# Fitting a nanobody to a helical surface of mixed polarity

A helical surface that mixes acidic side chains with aromatic and aliphatic ones poses a chemical problem: a binder must cover the nonpolar patches without leaving buried polar groups unpaired. The target here, chromosome replication initiation inhibitor protein, presents such a surface to a nanobody (VHH).

Target sequence: MRAGFKKINTFLMVVETGSFEEAAKRLYITPSAVSLRLSSLENEVGEKLILRRRPCVPTAKGEIFYQYALALREVKLQLDNAFNSKAADDK

Starting nanobody: EVQLVESGGGVVQPGRSLRLSCAASGFTLSSYSMHWVRQAPGKGLEWIGNILPFGITSYNPSLKSLVTISRDDSTNTLYLQMNSLRAEDTAIYYCARISYYSRITGSWYFSYWGKGTLVTVSS

Predicted structure:
Amino acid sequence: MRAGFKKINTFLMVVETGSFEEAAKRLYITPSAVSLRLSSLENEVGEKLILRRRPCVPTAKGEIFYQYALALREVKLQLDNAFNSKAADDK
Amino acid sequence: EVQLVESGGGVVQPGRSLRLSCAASGFTLSSYSMHWVRQAPGKGLEWIGNILPFGITSYNPSLKSLVTISRDDSTNTLYLQMNSLRAEDTAIYYCARISYYSRITGSWYFSYWGKGTLVTVSS
């Protein structure tokens, strides 16, 4: 999968807010950019991940992807903390 | 059919340790974020912690030193180890599989819950 953390984080934000517009607001980008990132992610994965309804919810495949995306976000946080000297030692 | 069955509850003395089990069927446990939650008598739900894919764990800060979550992928079973039990740990303990976290409500939405297992800490 060639998708970077930006697209995966956009997916997480849409799922967790239920809204392209709210995700766009929180990410400081346009709703069109959110839509483009998600379409690009879905093309790279080869699956639809989000049902575009009100509220937006993950598809069955999107729910599985979400579980792994959560883990990736947590590892990214731990990586960032490990290279910020203020994070100190293990938690 | 997705099923979660907790076990290992019972009456224990203060200061003792107890390990709870959650047997999962109908899905691969290691592919989902699994959570432990408890409900003390007359109180709301309290989140204990979770285990994510790849074995990444997080805990309620107030319980972090007292609990450990693990899983055995070969038996598709989730565990909660509780140490130094206190009367305030008396509760029904549930395992749950999440659908997602809502940033709007600040709450996890859980698709599937076990029936719970009662732990009573009493001298």

Nothing here is measured; all structures and effects on binding are a model's predictions. Numbering is sequential along each chain rather than by an antibody scheme. Each round changes the template, the best design so far, and residues belong to the binder unless marked as the target's.

## Round 1: F110Y

We assess F110Y; the variant is predicted to far outperform the starting design and becomes the template. Neither ring at this CDR3 position keeps steady contact with the target. Elsewhere, Leu52 gains packing against target Glu74, while Ile98 stops packing against target Gln67 and Ser99 loses its hydrogen bond to target Glu63. These shifts do not explain the gain.

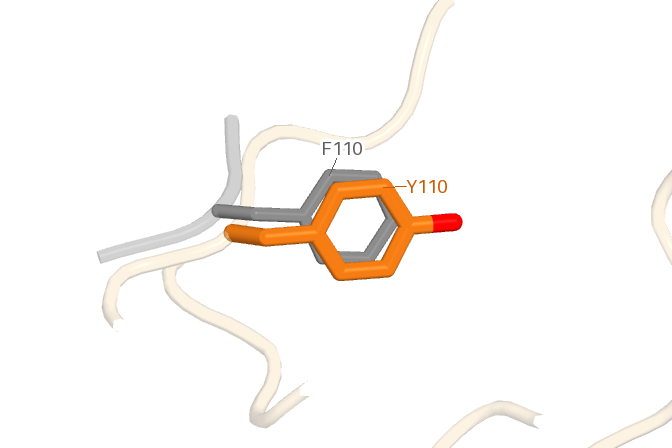
F110Y, with the old side chain gray and the new one orange; target residues, blue in close-ups, are too distant to appear here. Throughout, dashed lines are the polar contacts of just the one model drawn; the text counts only contacts that most of the models share.

## Round 2: L52W/I56M

With L52W/I56M introduced, predicted affinity falls sharply. In CDR2, Trp52 adds target Leu70 to leucine's contacts with target Ala71 and Glu74, while Met56 keeps target Val75 but loses Ala71. Ser31 and Ser33 lose hydrogen bonds to target Tyr68 and Gln67, respectively. Extra bulk may lever CDR1 away from the helix.

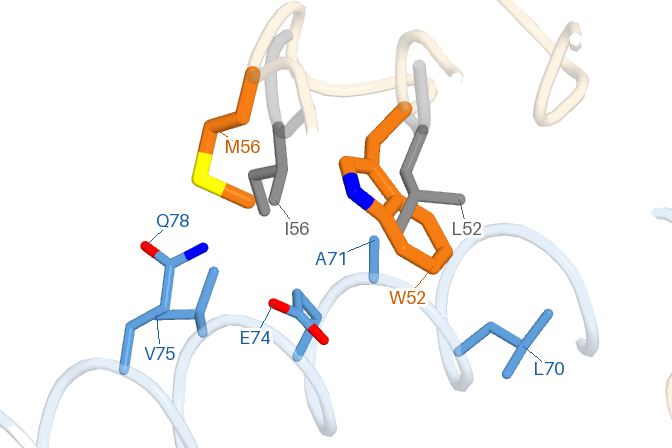
L52W/I56M beside target Leu70, Ala71, Glu74, Val75 and Gln78.

## Round 3: Y32M

All told, the Y32M variant is predicted to bind much like the template, which stays. Methionine lies against target Gln67 as tyrosine does, suggesting that this CDR1 contact needs no ring. Ser99 gains a backbone hydrogen bond to target Gln67, and Ser31 loses its bond to target Tyr68.

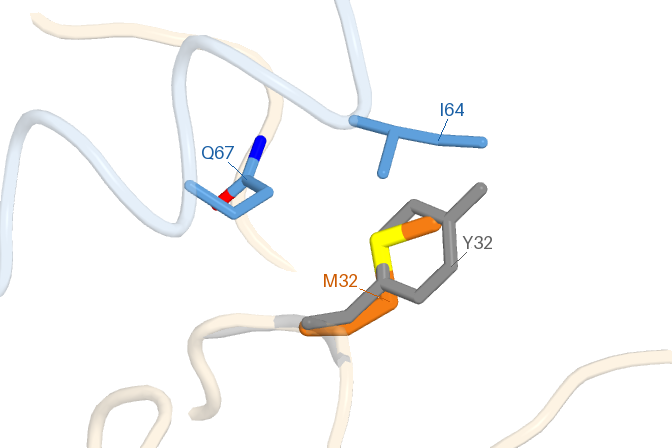
Y32M beside target Ile64 and Gln67.

## Round 4: Y100F/R103D

Y100F/R103D versus the template in predicted binding: a large advantage to the template. There, Tyr100 rests on target Val15 and Tyr66, while Arg103 contacts target Met13, Glu16 and Thr17, holding Glu16 by a salt bridge and a backbone hydrogen bond. The variant cannot be placed reliably, so its contacts are unknown. Aspartate might repel that glutamate, but neither CDR3 change is isolated.

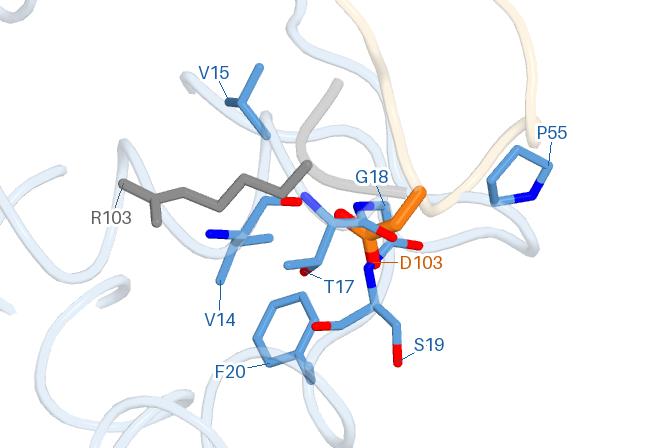
R103D, with the variant laid onto the template's pose, near target Val15, Thr17, Phe20 and Pro55.

## Round 5: S31D/S58K

Computed against the template, S31D/S58K is positive for binding, and both changes carry forward. Asp31 preserves serine's hydrogen bond and packing with target Tyr68. In CDR2, Ser58 only grazes target Glu74, whereas Lys58 lies against it and forms a salt bridge. That charge pair plausibly helps, though the two changes share the credit.

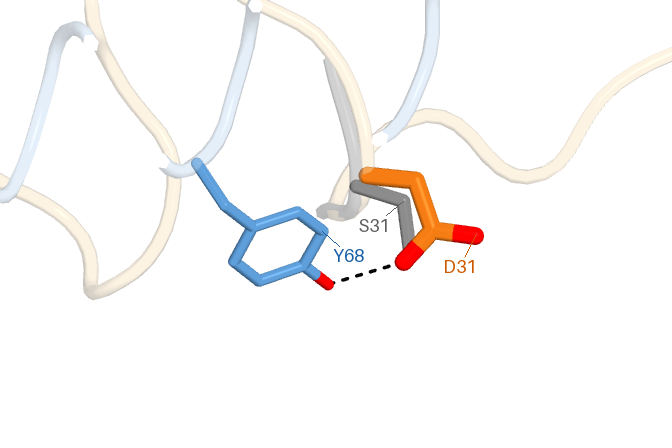
S31D beside target Tyr68.

## Round 6: K58S/R103P

When you put K58S/R103P into the template, predicted affinity drops steeply. Ser58 gives up the salt bridge to target Glu74. Pro103 still touches target Glu16, but loses arginine's salt bridge and backbone hydrogen bond to it, along with contacts to target Met13 and Thr17. Proline's constrained backbone, which lacks an amide hydrogen, may suit this loop poorly, although either change could be costly.

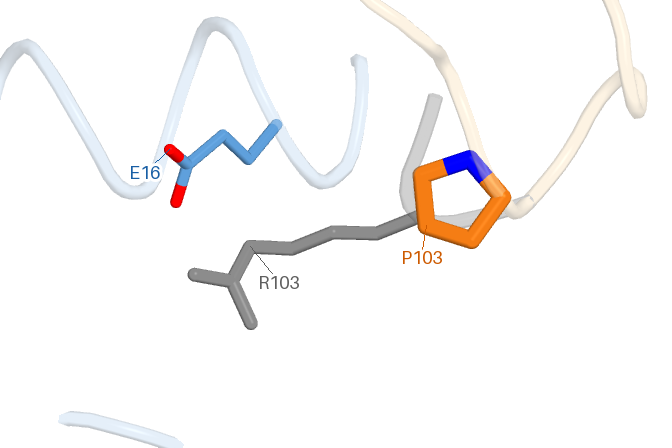
R103P beside target Glu16, with the template laid onto the new pose.

## Round 7: I104G/Y110F

We assess I104G/Y110F; the variant is predicted to underperform the template by a wide margin. Ile104 sits against target Thr17, which glycine scarcely reaches. Phe110, unlike Tyr110, contacts target Glu63, and Ser99 gains hydrogen bonds, but Ile98 and Tyr101 lose backbone bonds to target Gln67 and Tyr66. CDR3 seems to settle differently, perhaps through glycine's flexibility, the reversal of round 1, or both.

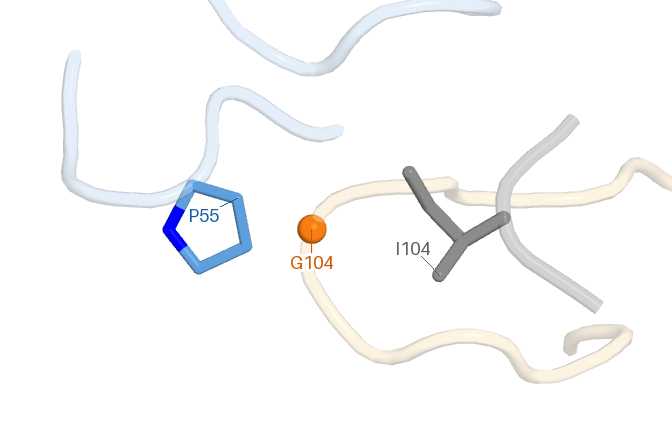
I104G near target Pro55, with the template laid onto the new pose.

## Round 8: G55D/G106S

With G55D/G106S introduced, modelled affinity holds about steady, and the template is unchanged. Neither position 55 in CDR2 nor 106 in CDR3 engages the target consistently before or after, which probably leaves room for small polar side chains.

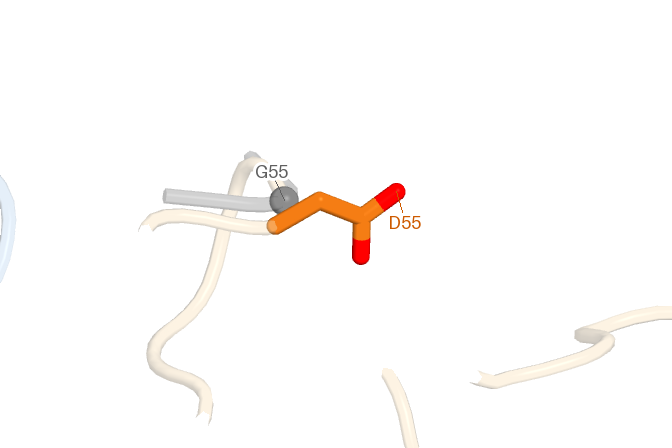
G55D, with no target residue near enough to draw.

## Round 9: D31E/I104G

All told, the D31E/I104G variant is predicted to bind far more weakly than the template. The longer Glu31 loses aspartate's hydrogen bond to target Tyr68 and merely brushes it, while Gly104 lets go of target Thr17. Pro53 and Phe54 also lose target Ala71. Both variants containing I104G fare badly, which casts suspicion on glycine without isolating it.

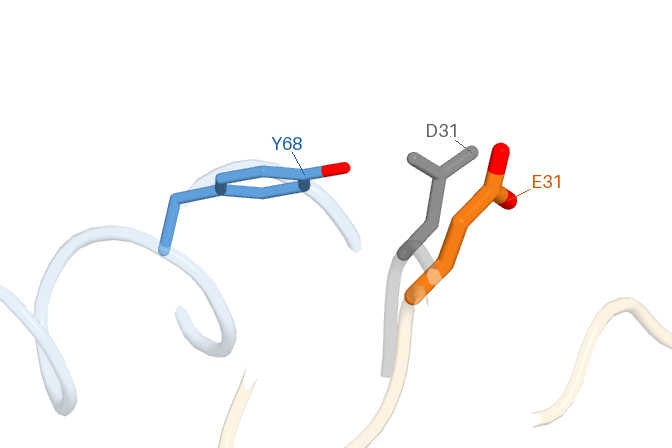
D31E beside target Tyr68.

## Round 10: L29I/I98A

L29I/I98A versus the template in predicted binding: advantage to the variant, which becomes the template. Position 29 in CDR1 has no lasting target contact either way, and Ala98 keeps isoleucine's backbone hydrogen bond to target Gln67. Ser99 gains hydrogen bonds to target Glu63 and Gln67, and Leu52 reaches target Leu70, while Tyr101 and Arg103 lose packing with target Glu16 and Thr17, respectively. A smaller residue 98 may let CDR3 seat better, though Ile29 could contribute indirectly.

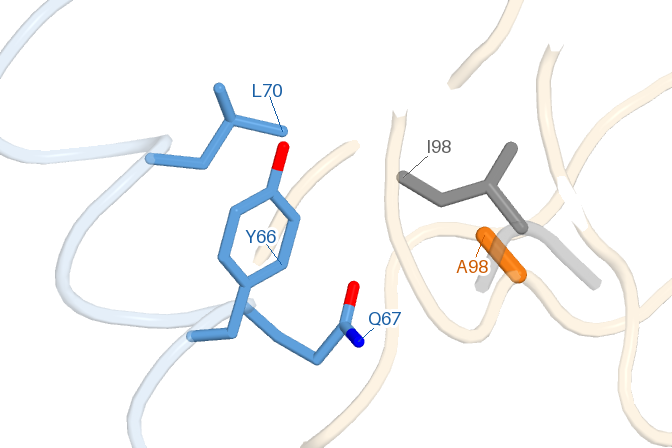
I98A beside target Tyr66, Gln67 and Leu70.

## Round 11: Y100W

Computed against the template, Y100W is essentially flat for binding and is not kept. Tryptophan covers target Val15, Pro58 and Tyr66 as tyrosine does, and adds target Val57. However, Tyr32 loses its packing with target Glu63, and Arg97 its salt bridge to the same residue. Gains and losses may cancel.

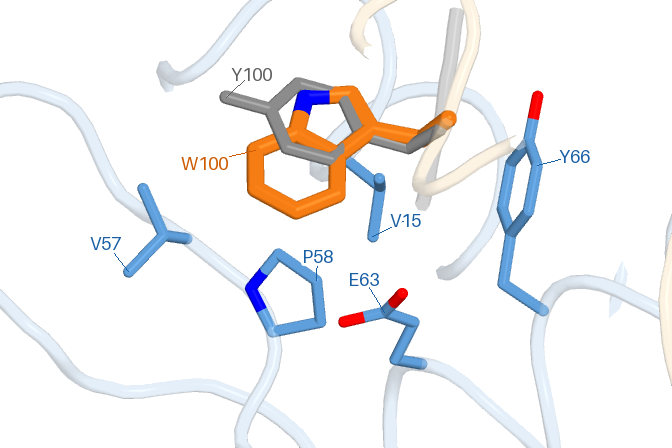
Y100W among target Val15, Val57, Pro58, Glu63 and Tyr66.

## Round 12: S111A

When you put S111A into the binder, predicted affinity roughly holds, so the template stays. Ser111 in CDR3 has only a glancing contact with target Glu63, and alanine has no steady one. The hydroxyl appears to contribute little.

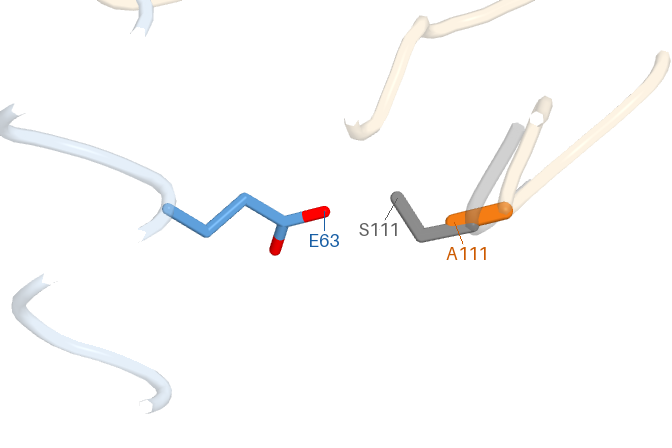
S111A near target Glu63.

## Round 13: L52F/F54Y

We assess L52F/F54Y; the variant is predicted to fall far short of the template. Phe52 keeps target Leu70 and Ala71 and adds Glu74, while Tyr54 keeps target Tyr68 but loses Ala71. As in round 2, an aromatic residue 52 coincides with Ser33 losing a hydrogen bond to target Gln67. This suggests crowding, though the new hydroxyl at 54 may also matter.

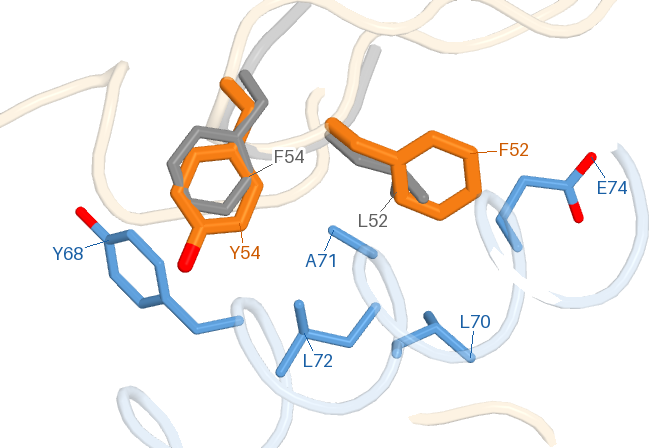
L52F/F54Y beside target Tyr68, Leu70, Ala71, Leu72 and Glu74.

## Round 14: Y101E/R103F

With Y101E/R103F introduced, computed affinity falls a long way. Glu101 retains the backbone hydrogen bond to target Tyr66 but brings a negative charge near target Glu16. Phe103 keeps the backbone bond and packing with that glutamate, losing the salt bridge and the contact with target Met13. Arg97 also loses its salt bridge to target Glu63. Repulsion between the glutamates, with no arginine to offset it, is a plausible cause.

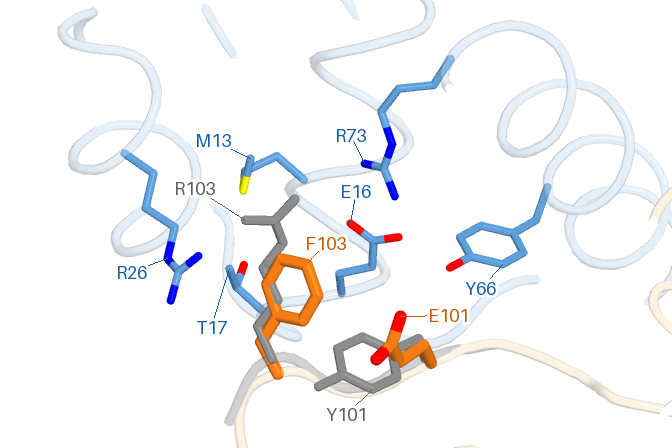
Y101E/R103F near target Met13, Glu16, Thr17 and Tyr66.

## Round 15: S102T/S111N

All told, the S102T/S111N variant is expected to bind about as well as the template and is not adopted. Thr102, like serine, only skims target Glu16. Asn111 turns a marginal contact with target Glu63 into a hydrogen bond, which may simply replace bonds to water.

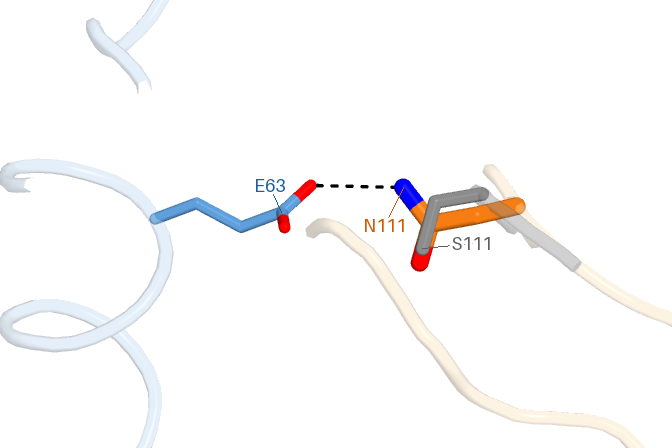
S111N beside target Glu63.

## Round 16: I56L/S111D

I56L/S111D versus the template in modelled binding: advantage to the template. Leu56 keeps isoleucine's contacts with target Ala71 and Glu74 and adds Val75. Asp111 places a carboxylate near target Glu63. Since alanine and asparagine are tolerated at 111, repulsion is the likelier explanation, though I56L is not tested alone.

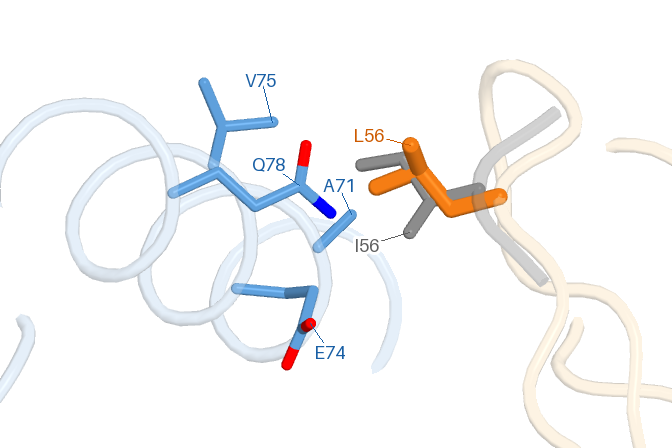
I56L beside target Ala71, Glu74, Val75 and Gln78.

## Round 17: R103M

Computed against the template, R103M is about flat for binding and is not kept. Methionine retains the backbone hydrogen bond and packing with target Glu16, but loses the salt bridge and the contact with target Met13. Ile104 gains target Pro55. The salt bridge thus looks dispensable, perhaps because arginine also pays for lying near target Arg26 and Arg73.

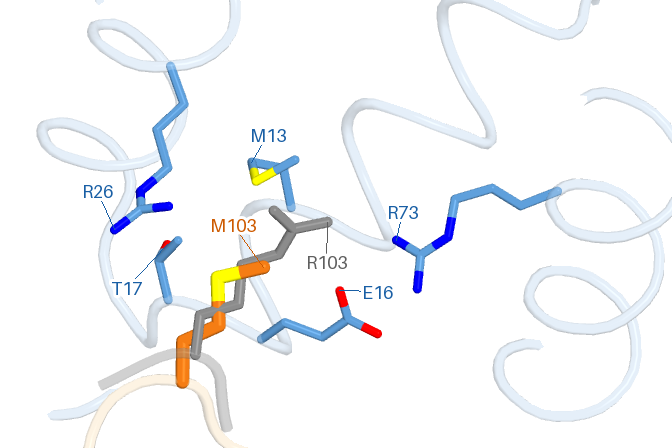
R103M among target Met13, Glu16, Thr17, Arg26 and Arg73.

## The best design

The round 10 template is the best overall. It carries L29I/S31D/S58K/I98A/F110Y, has a confidently modelled interface, and is predicted to bind far better than the start.

Final sequence: EVQLVESGGGVVQPGRSLRLSCAASGFTISDYSMHWVRQAPGKGLEWIGNILPFGITKYNPSLKSLVTISRDDSTNTLYLQMNSLRAEDTAIYYCARASYYSRITGSWYYSYWGKGTLVTVSS

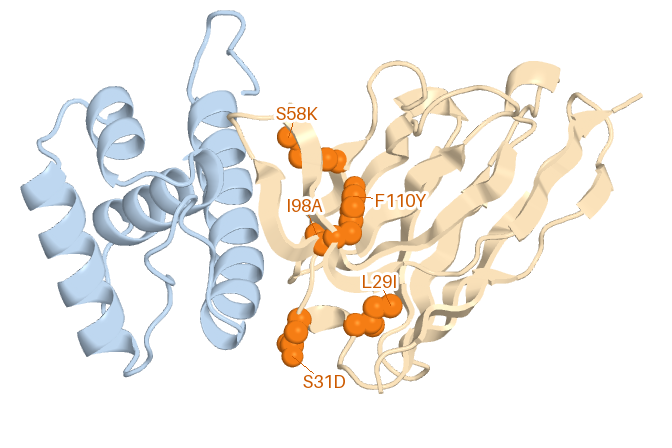
The final complex, with the target pale blue, the binder pale orange and side chains that differ from the start as orange spheres.

## What this target wants

The predictions favor a close fit along the target helix from Glu63 to Glu74. Binder Ser33, Ala98 and Ser99 hydrogen-bond to target Gln67, and Asp31 to target Tyr68. Nonpolar Leu52, Pro53, Phe54 and Ile56 surround target Ala71. At either end, positive Arg97 and Lys58 pair with target Glu63 and Glu74.

In CDR3, they favor an aromatic residue at 100 against target Val15 and Tyr66, arginine or methionine at 103 with a backbone bond to target Glu16, and isoleucine at 104 against target Thr17. Tyrosine at 110 gives a large predicted gain on its own despite lacking steady target contact.

The predictions disfavor variants with aromatic bulk at 52, acids at 101, 103 or 111 near the target's glutamates, proline at 103 or glycine at 104, though each of these warnings rests on paired changes. Extra contacts alone do not reliably improve predicted binding, especially when existing hydrogen bonds are lost in exchange.